# Nanobody substitutions against a bacterial HEPN domain-containing protein

Target, a bacterial HEPN domain-containing protein: MTDNNKRPVETPAEWFRFADENWRVAERELTQDEPPARTICFLCQSAAEKYLKGYLIARGWTLEKTHDIIRLLELCQAHDSRFAALLPDGAVLNEYITAGRYLGDVSGETLERDDADEALRIVHSIRDMIFAPAPIANQ

Starting nanobody, numbered sequentially along the chain: QLQLVESGGGLVQAGGSMRLSCAASGTVFIILMGWHRQAPGKQRELVAKIVDRFPDYDDSVKGRFTISRDNTKNTVYLQMNSLKVEDTAVYYCAAAKRFSGPWDYWGQGTQVTVSS

Here is the predicted structure of the unmutated complex.
Amino acid sequence: MTDNNKRPVETPAEWFRFADENWRVAERELTQDEPPARTICFLCQSAAEKYLKGYLIARGWTLEKTHDIIRLLELCQAHDSRFAALLPDGAVLNEYITAGRYLGDVSGETLERDDADEALRIVHSIRDMIFAPAPIANQ
Amino acid sequence: QLQLVESGGGLVQAGGSMRLSCAASGTVFIILMGWHRQAPGKQRELVAKIVDRFPDYDDSVKGRFTISRDNTKNTVYLQMNSLKVEDTAVYYCAAAKRFSGPWDYWGQGTQVTVSS
């Protein structure tokens, strides 16, 4: 159902479904003998972006065109302070977009399986934060 | 191909302040920079690390030391305030290509001596 008086936006569930697609592809590709580490890292950044956007839209956020994972985590932090612990992880994911564009001439800067492992770990941490129950504090 | 050069060490009285600098030169992308120290007879220990603008500290220096990184991300600083005799150590700058990976590059170290 489209609201003609507002910008078109997918529902939180749709954002999570798109994130799941990227995440599942990234996990499947990691099982290959020579996994495509750059592609996996890129998919992880994309999955994280979509998970965080779905979380924010569920809480009334007006969609912004951004790929900045740190920005999205800072916005999430306003709703749940536990997101602050993921800010360094967001900085890592941000480098996967930028590094691919600006590090093409740097010797030895090939993304490897360990980079893909780290990127997937970060996606799992974000998913756990979003879908875990809120901490029980001072009921 | 990364070289790390520390500067700023020396002798200081307890309660004083000192600032260490570490300049990185080379073409390797560096996600993580930090400071370690090794006191006589002890193992080298992490003091502080920084990714982008997000620092993390050992509990023993929290509130007294501040790590920062300049806009080019090629220089890292350690501001040390309220120094104690137990802060006496050789301080090493280090850098890593991956956040979770090992420290790939090390400086030669700079002595910090805190006298009572």

All structures and outcomes here are computed predictions, not measurements.

## CDR1 and its partner loops

Step 1. What happens when the starting nanobody takes F29S in CDR1 and F54I in CDR2?

Prediction: The pair is expected to be neutral. S29 gives up the phenylalanine's contacts with target E95 and E109, while I54 still covers target I70, L87, P88 and A91. The nanobody shifts, and its R53 trades a salt bridge with target E74 for one with D68, so gains may offset losses. The starting design remains the template, the best design so far, on which the next step builds.

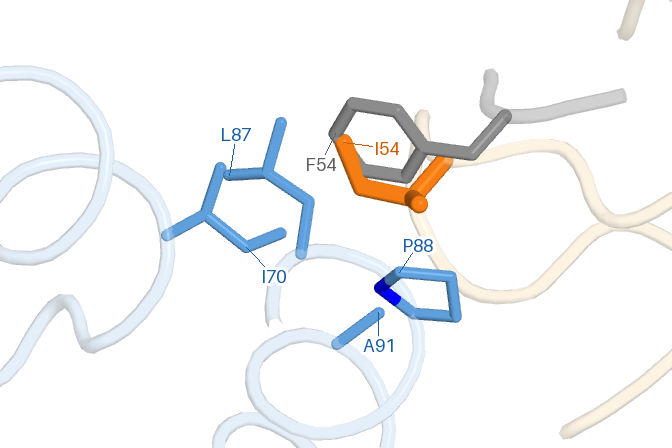
F54I beside target I70, L87, P88 and A91, with the old side chain gray, the new one orange and target residues blue. Dashes in these pictures mark polar contacts in a single prediction; the text counts only contacts that most of the models share.

Step 2. How does F29R fare on its own?

Prediction: The modelled interface improves greatly. Phenylalanine lies against target E95 and E109, whereas arginine keeps the E109 contact and forms a salt bridge with target D115. A long, positive side chain probably suits these acidic surroundings better than an uncharged ring. R29 enters the template.

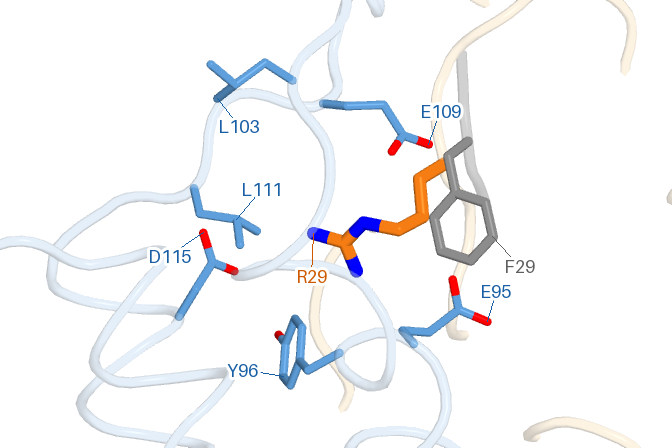
F29R among target E95, Y96, E109, L111 and D115.

Step 3. What follows from T27S and R29E, both in CDR1?

Prediction: The pair is expected to be very harmful. Binder T27 only grazes target S107, but R29 supplies the bridge to target D115. The variant cannot be placed reliably, so repulsion between the new glutamate and the target's carboxylates is only an inference.

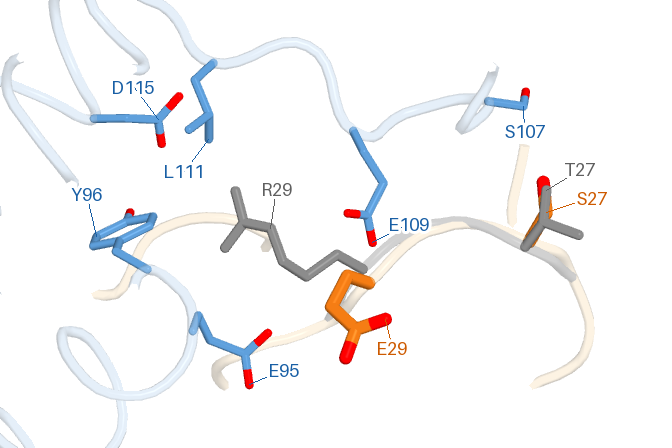
R29E and T27S laid onto the template's pose, near target E95, S107, E109 and D115.

Step 4. What about R29Q with the CDR3 substitutions R98H and S100T?

Prediction: Computed affinity decreases sharply, and no dependable binding arrangement emerges. In the template, R29 pairs with target D115, R98 pairs with target E112 and D115, and S100 hydrogen-bonds to target E118. Removing two arginines from this acidic patch is a plausible cause, though the three effects cannot be separated.

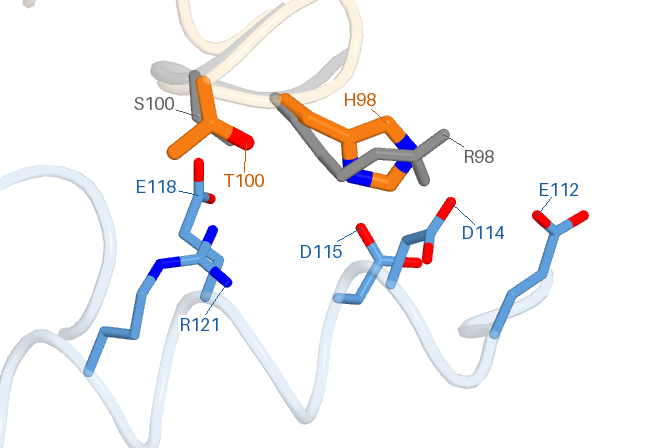
R98H and S100T laid onto the template's pose, near target E112, D115 and E118.

Step 5. How does the template respond to F54M in CDR2 and K97Q in CDR3?

Prediction: The modelled interface deteriorates severely. Binder F54 rests on target I70, L87 and P88, while K97 has no lasting partner at this stage. The variant's position is uncertain, and losing the ring, the charge or both could be responsible.

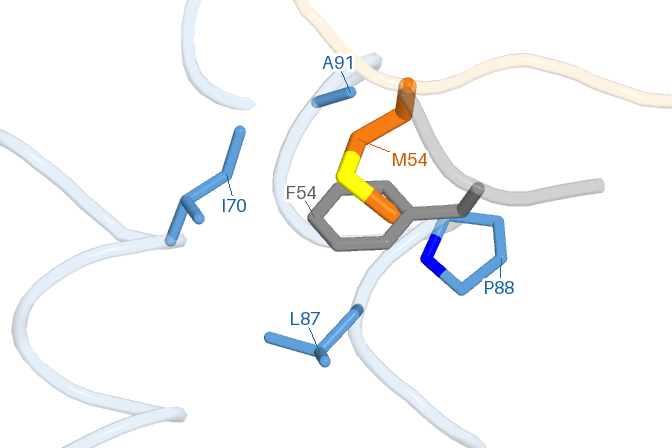
F54M beside target I70, L87, P88 and A91.

Step 6. What if T27S is paired with R29D?

Prediction: This combination is expected to be strongly deleterious, with no trustworthy placement on the target. Aspartate is shorter than arginine and opposite in charge, so it cannot replace the bridge to target D115. As in step 3, T27S may contribute.

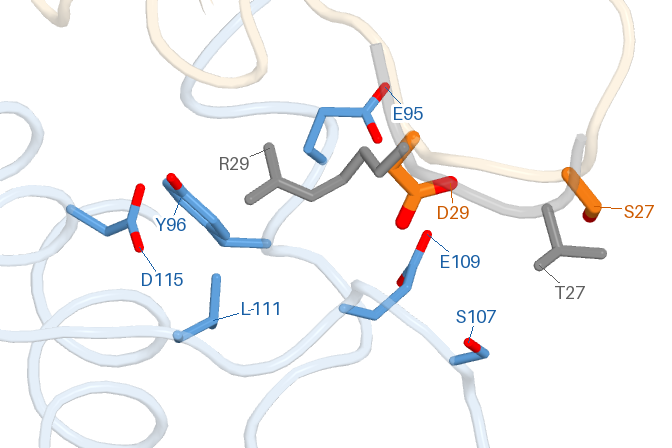
R29D and T27S laid onto the template's pose, near target E95, S107, E109 and D115.

Step 7. What do R29G and the CDR2 substitution D52F do together?

Prediction: Modelled affinity is far lower, and the new contacts are unresolved. Glycine removes the side chain that reaches target D115, while phenylalanine adds bulk where binder D52 just brushes target I70 and A91. Either could unsettle the complex.

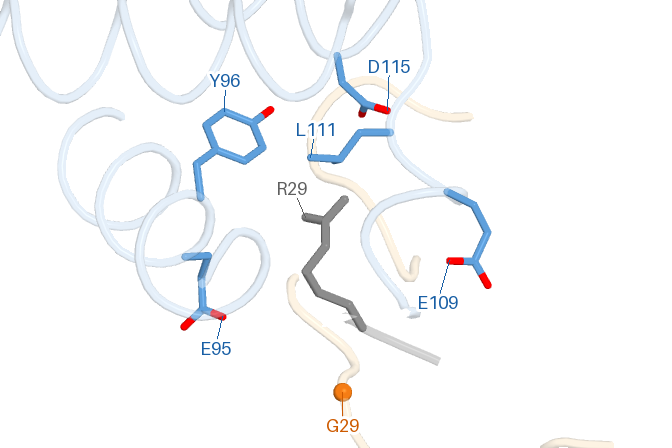
R29G among target E95, Y96, E109, L111 and D115.

## CDR2, CDR3 and the target helices

Step 8. Where do the neighbouring substitutions R53G and F54Y lead?

Prediction: Computed affinity decreases steeply, leaving no credible pose. Glycine cannot keep the salt bridge from binder R53 to target E74. Tyrosine brings a polar hydroxyl to a ring that faces nonpolar target I70, L87 and P88, which may add to the cost.

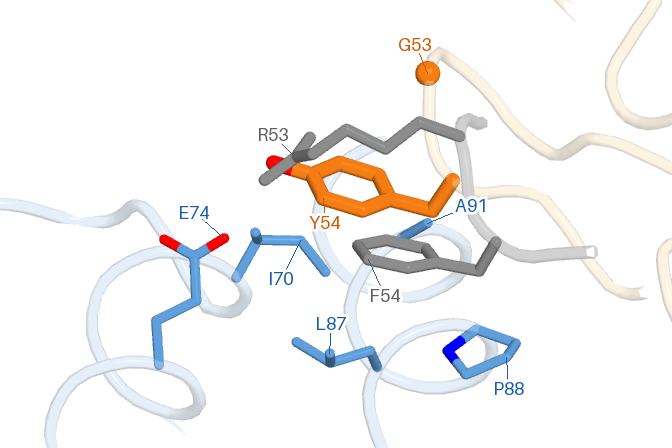
F54Y and R53G beside target I70, E74, L87 and P88.

Step 9. What is the effect of D52S combined with S100Y and P102D in CDR3?

Prediction: The trio is expected to be beneficial, and all three join the template. Serine 100 hydrogen-bonds only to target E118. Tyrosine retains the backbone bond to E118, adds a hydrogen bond to target D89, and lies against D89, E118 and R121. Binder S52 stays marginal, and position 102 has no stable contact before or after. The tyrosine's reach is a possible explanation, but no variant isolates it.

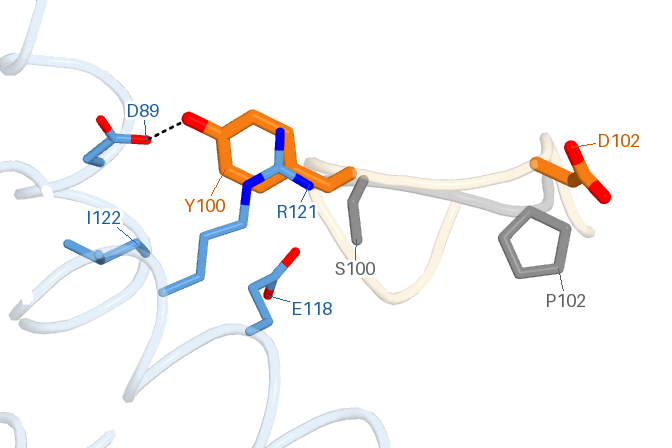
S100Y and P102D with target D89, E118, R121 and I122.

Step 10. What comes of S52D, which restores the aspartate, together with F99R in CDR3?

Prediction: Modelled affinity increases, and both substitutions are carried forward. Like phenylalanine, R99 touches target P88 and makes a backbone hydrogen bond to target E118, but it also forms a salt bridge with target D89. Binder D52 now settles against target A91. The extra charge pair and the closer fit may both help.

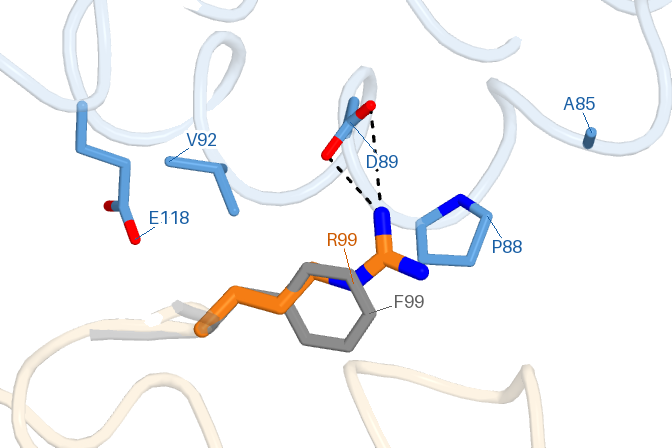
F99R among target A85, P88, D89, V92 and E118.

## The acidic stretch facing CDR1 and CDR3

Step 11. How does V28K in CDR1 compare with the template?

Prediction: It is expected to be harmless but brings no gain, so V28 stays. Valine and lysine alike only skim target E109. Added positive charge seems to do little when it finds no firm partner.

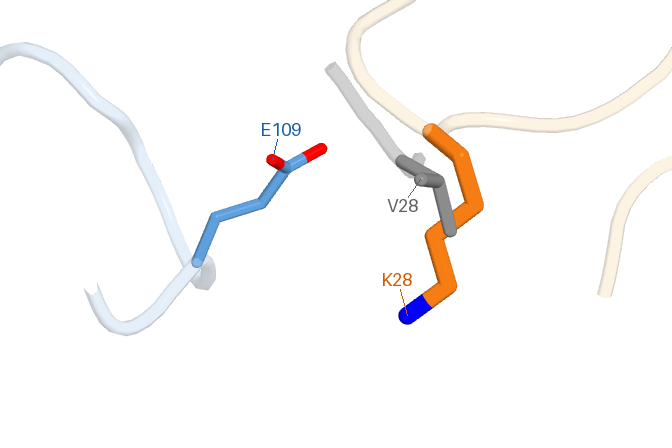
V28K next to target E109.

Step 12. What does R98K do in CDR3?

Prediction: The modelled interface deteriorates greatly. Arginine bridges target E112 and D115, whereas lysine touches D114 and D115 but forms neither bridge. Binder R29 also switches from target D115 to E95, and binder D52 leaves target A91. Arginine's broad guanidinium group can engage two carboxylates at once, a geometry that lysine apparently cannot reproduce here despite its equal charge.

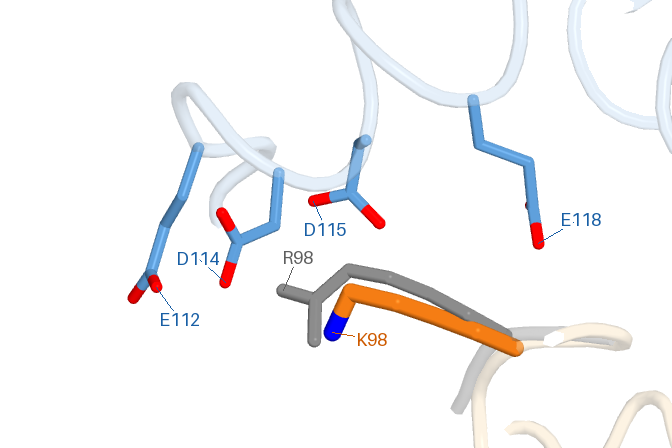
R98K beside target E112, D114, D115 and E118.

Step 13. And if R98K comes with I31H in CDR1?

Prediction: Computed affinity is lower than the template's. Binder I31 simply leans on target E95, while histidine hydrogen-bonds to target E95 and E118 and touches V92. K98 again lacks both salt bridges, and the binder also loses the links from R53 to target E74 and from Y100 to target E118. The drop is smaller than with R98K alone, suggesting that histidine partly compensates.

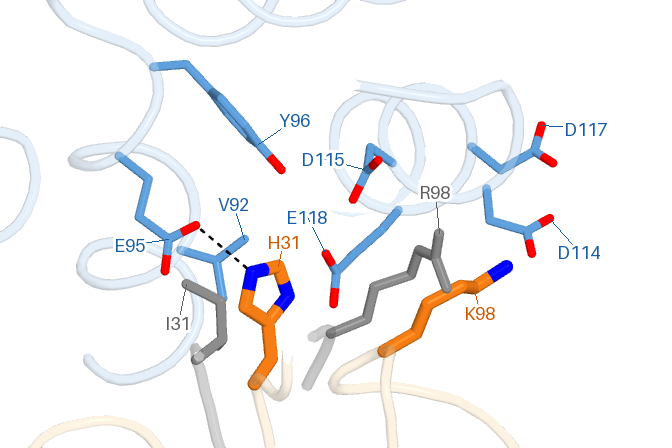
R98K and I31H with target V92, E95, D114, D115 and E118.

## Across the CDR2 and CDR3 contacts

Step 14. What results from R53S and Y100I?

Prediction: The pair is expected to be highly deleterious. S53 loses the bridge to target E74. I100 keeps the backbone bond to target E118 but none of the tyrosine's other contacts with D89, E118 and R121. Binder R29 also loses its bonds to target E109 and D115, so the damage appears to span all three loops.

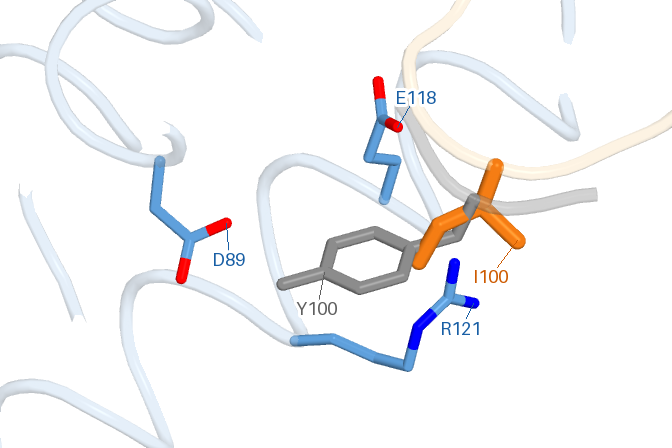
Y100I beside target D89, E118 and R121.

Step 15. How does the single substitution D52L turn out?

Prediction: Modelled affinity decreases. Leucine keeps the aspartate's contact with target A91 and adds one with E95, but binder I31 loses target E95, binder R53 its bridge to target E74, and binder R29 its backbone bond to target E109. The larger nonpolar side chain may gain its contact at the expense of others.

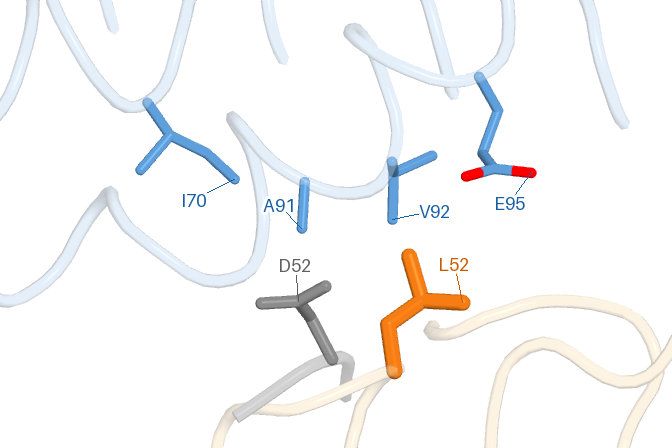
D52L among target I70, A91, V92 and E95.

Step 16. What happens with R53G and R98L?

Prediction: Together they are expected to be harmful. The salt bridges to target E74, E112 and D115 from these positions vanish, although L98 still lies along target D114, D115 and E118, and binder R99 gains target V92. The penalty is milder than for R98K alone, so charge cannot be the whole story at position 98, and shape may matter too.

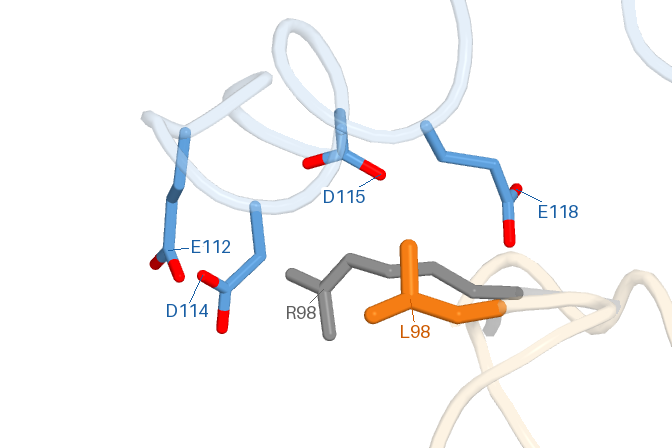
R98L beside target E112, D114, D115 and E118.

Step 17. What does F54M do by itself?

Prediction: Computed affinity is much lower. Methionine meets the same target residues as phenylalanine, I70, L87 and P88, while binder D52 loses target A91 and binder R99 gains target V92. These contacts do not explain so large a drop. Methionine's flexibility might be costly, since the stiffer isoleucine is tolerated in step 1, albeit in another background and pose.

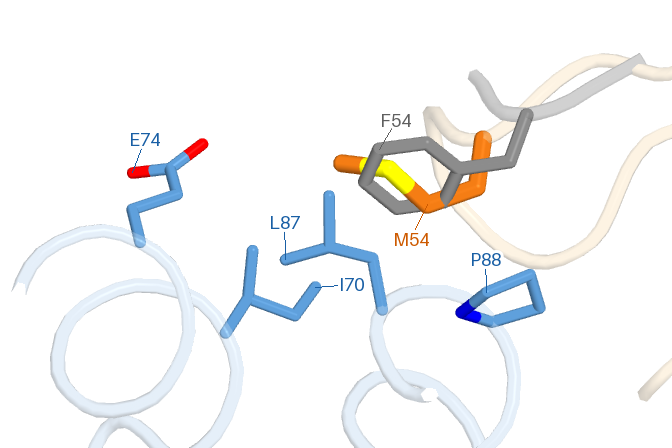
F54M with target I70, E74, L87 and P88.

Step 18. How do D52I, F54E and R99Y act in combination?

Prediction: The modelled interface deteriorates drastically, and the nanobody finds no reliable position. Glutamate puts a charge where binder F54 meets a nonpolar patch, tyrosine cannot keep R99's salt bridge to target D89, and isoleucine adds bulk near target A91. Any of these could contribute.

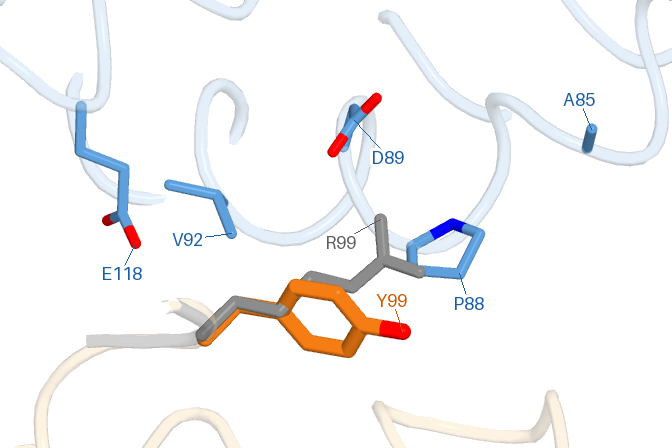
R99Y among target A85, P88, D89, V92 and E118.

## The whole interface

The best design overall is the template from step 10. It carries F29R, F99R, S100Y and P102D, its interface is modelled with confidence, and its predicted affinity is far higher than the starting nanobody's.

Final nanobody: QLQLVESGGGLVQAGGSMRLSCAASGTVRIILMGWHRQAPGKQRELVAKIVDRFPDYDDSVKGRFTISRDNTKNTVYLQMNSLKVEDTAVYYCAAAKRRYGDWDYWGQGTQVTVSS

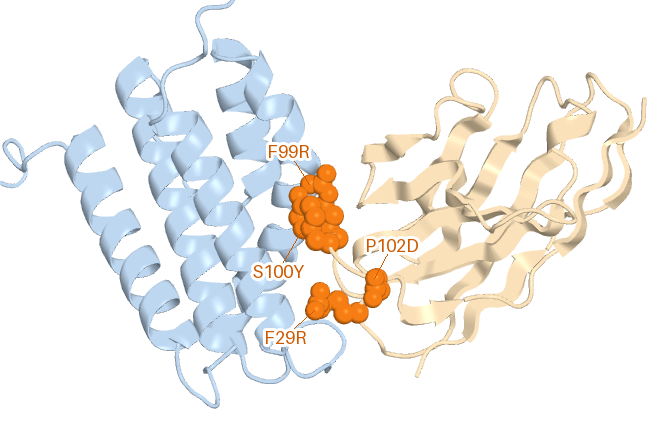
The final complex, with the target pale blue, the nanobody pale orange and side chains that differ from the start as orange spheres.

The predictions favor a binder that meets this acidic surface with well-placed arginines: R29 for target D115, R53 for target E74, R98 for target E112 and D115, and R99 for target D89. Single substitutions support R29 and R98 most directly. Binder K97 also pairs with target E112 in the final model. Alongside these charges, the models favor phenylalanine at 54 over target I70, L87 and P88, tyrosine at 100 reaching target D89, E118 and R121, and a small polar residue at 52.

The same predictions argue against lysine at 98, methionine at 54 and leucine at 52. Less directly, because other substitutions accompany them, they discourage acidic residues at 29, polar groups at 54 and the removal of R53 or Y100. Positive charge appears useful where the side chain has the reach and shape to pair with a target carboxylate.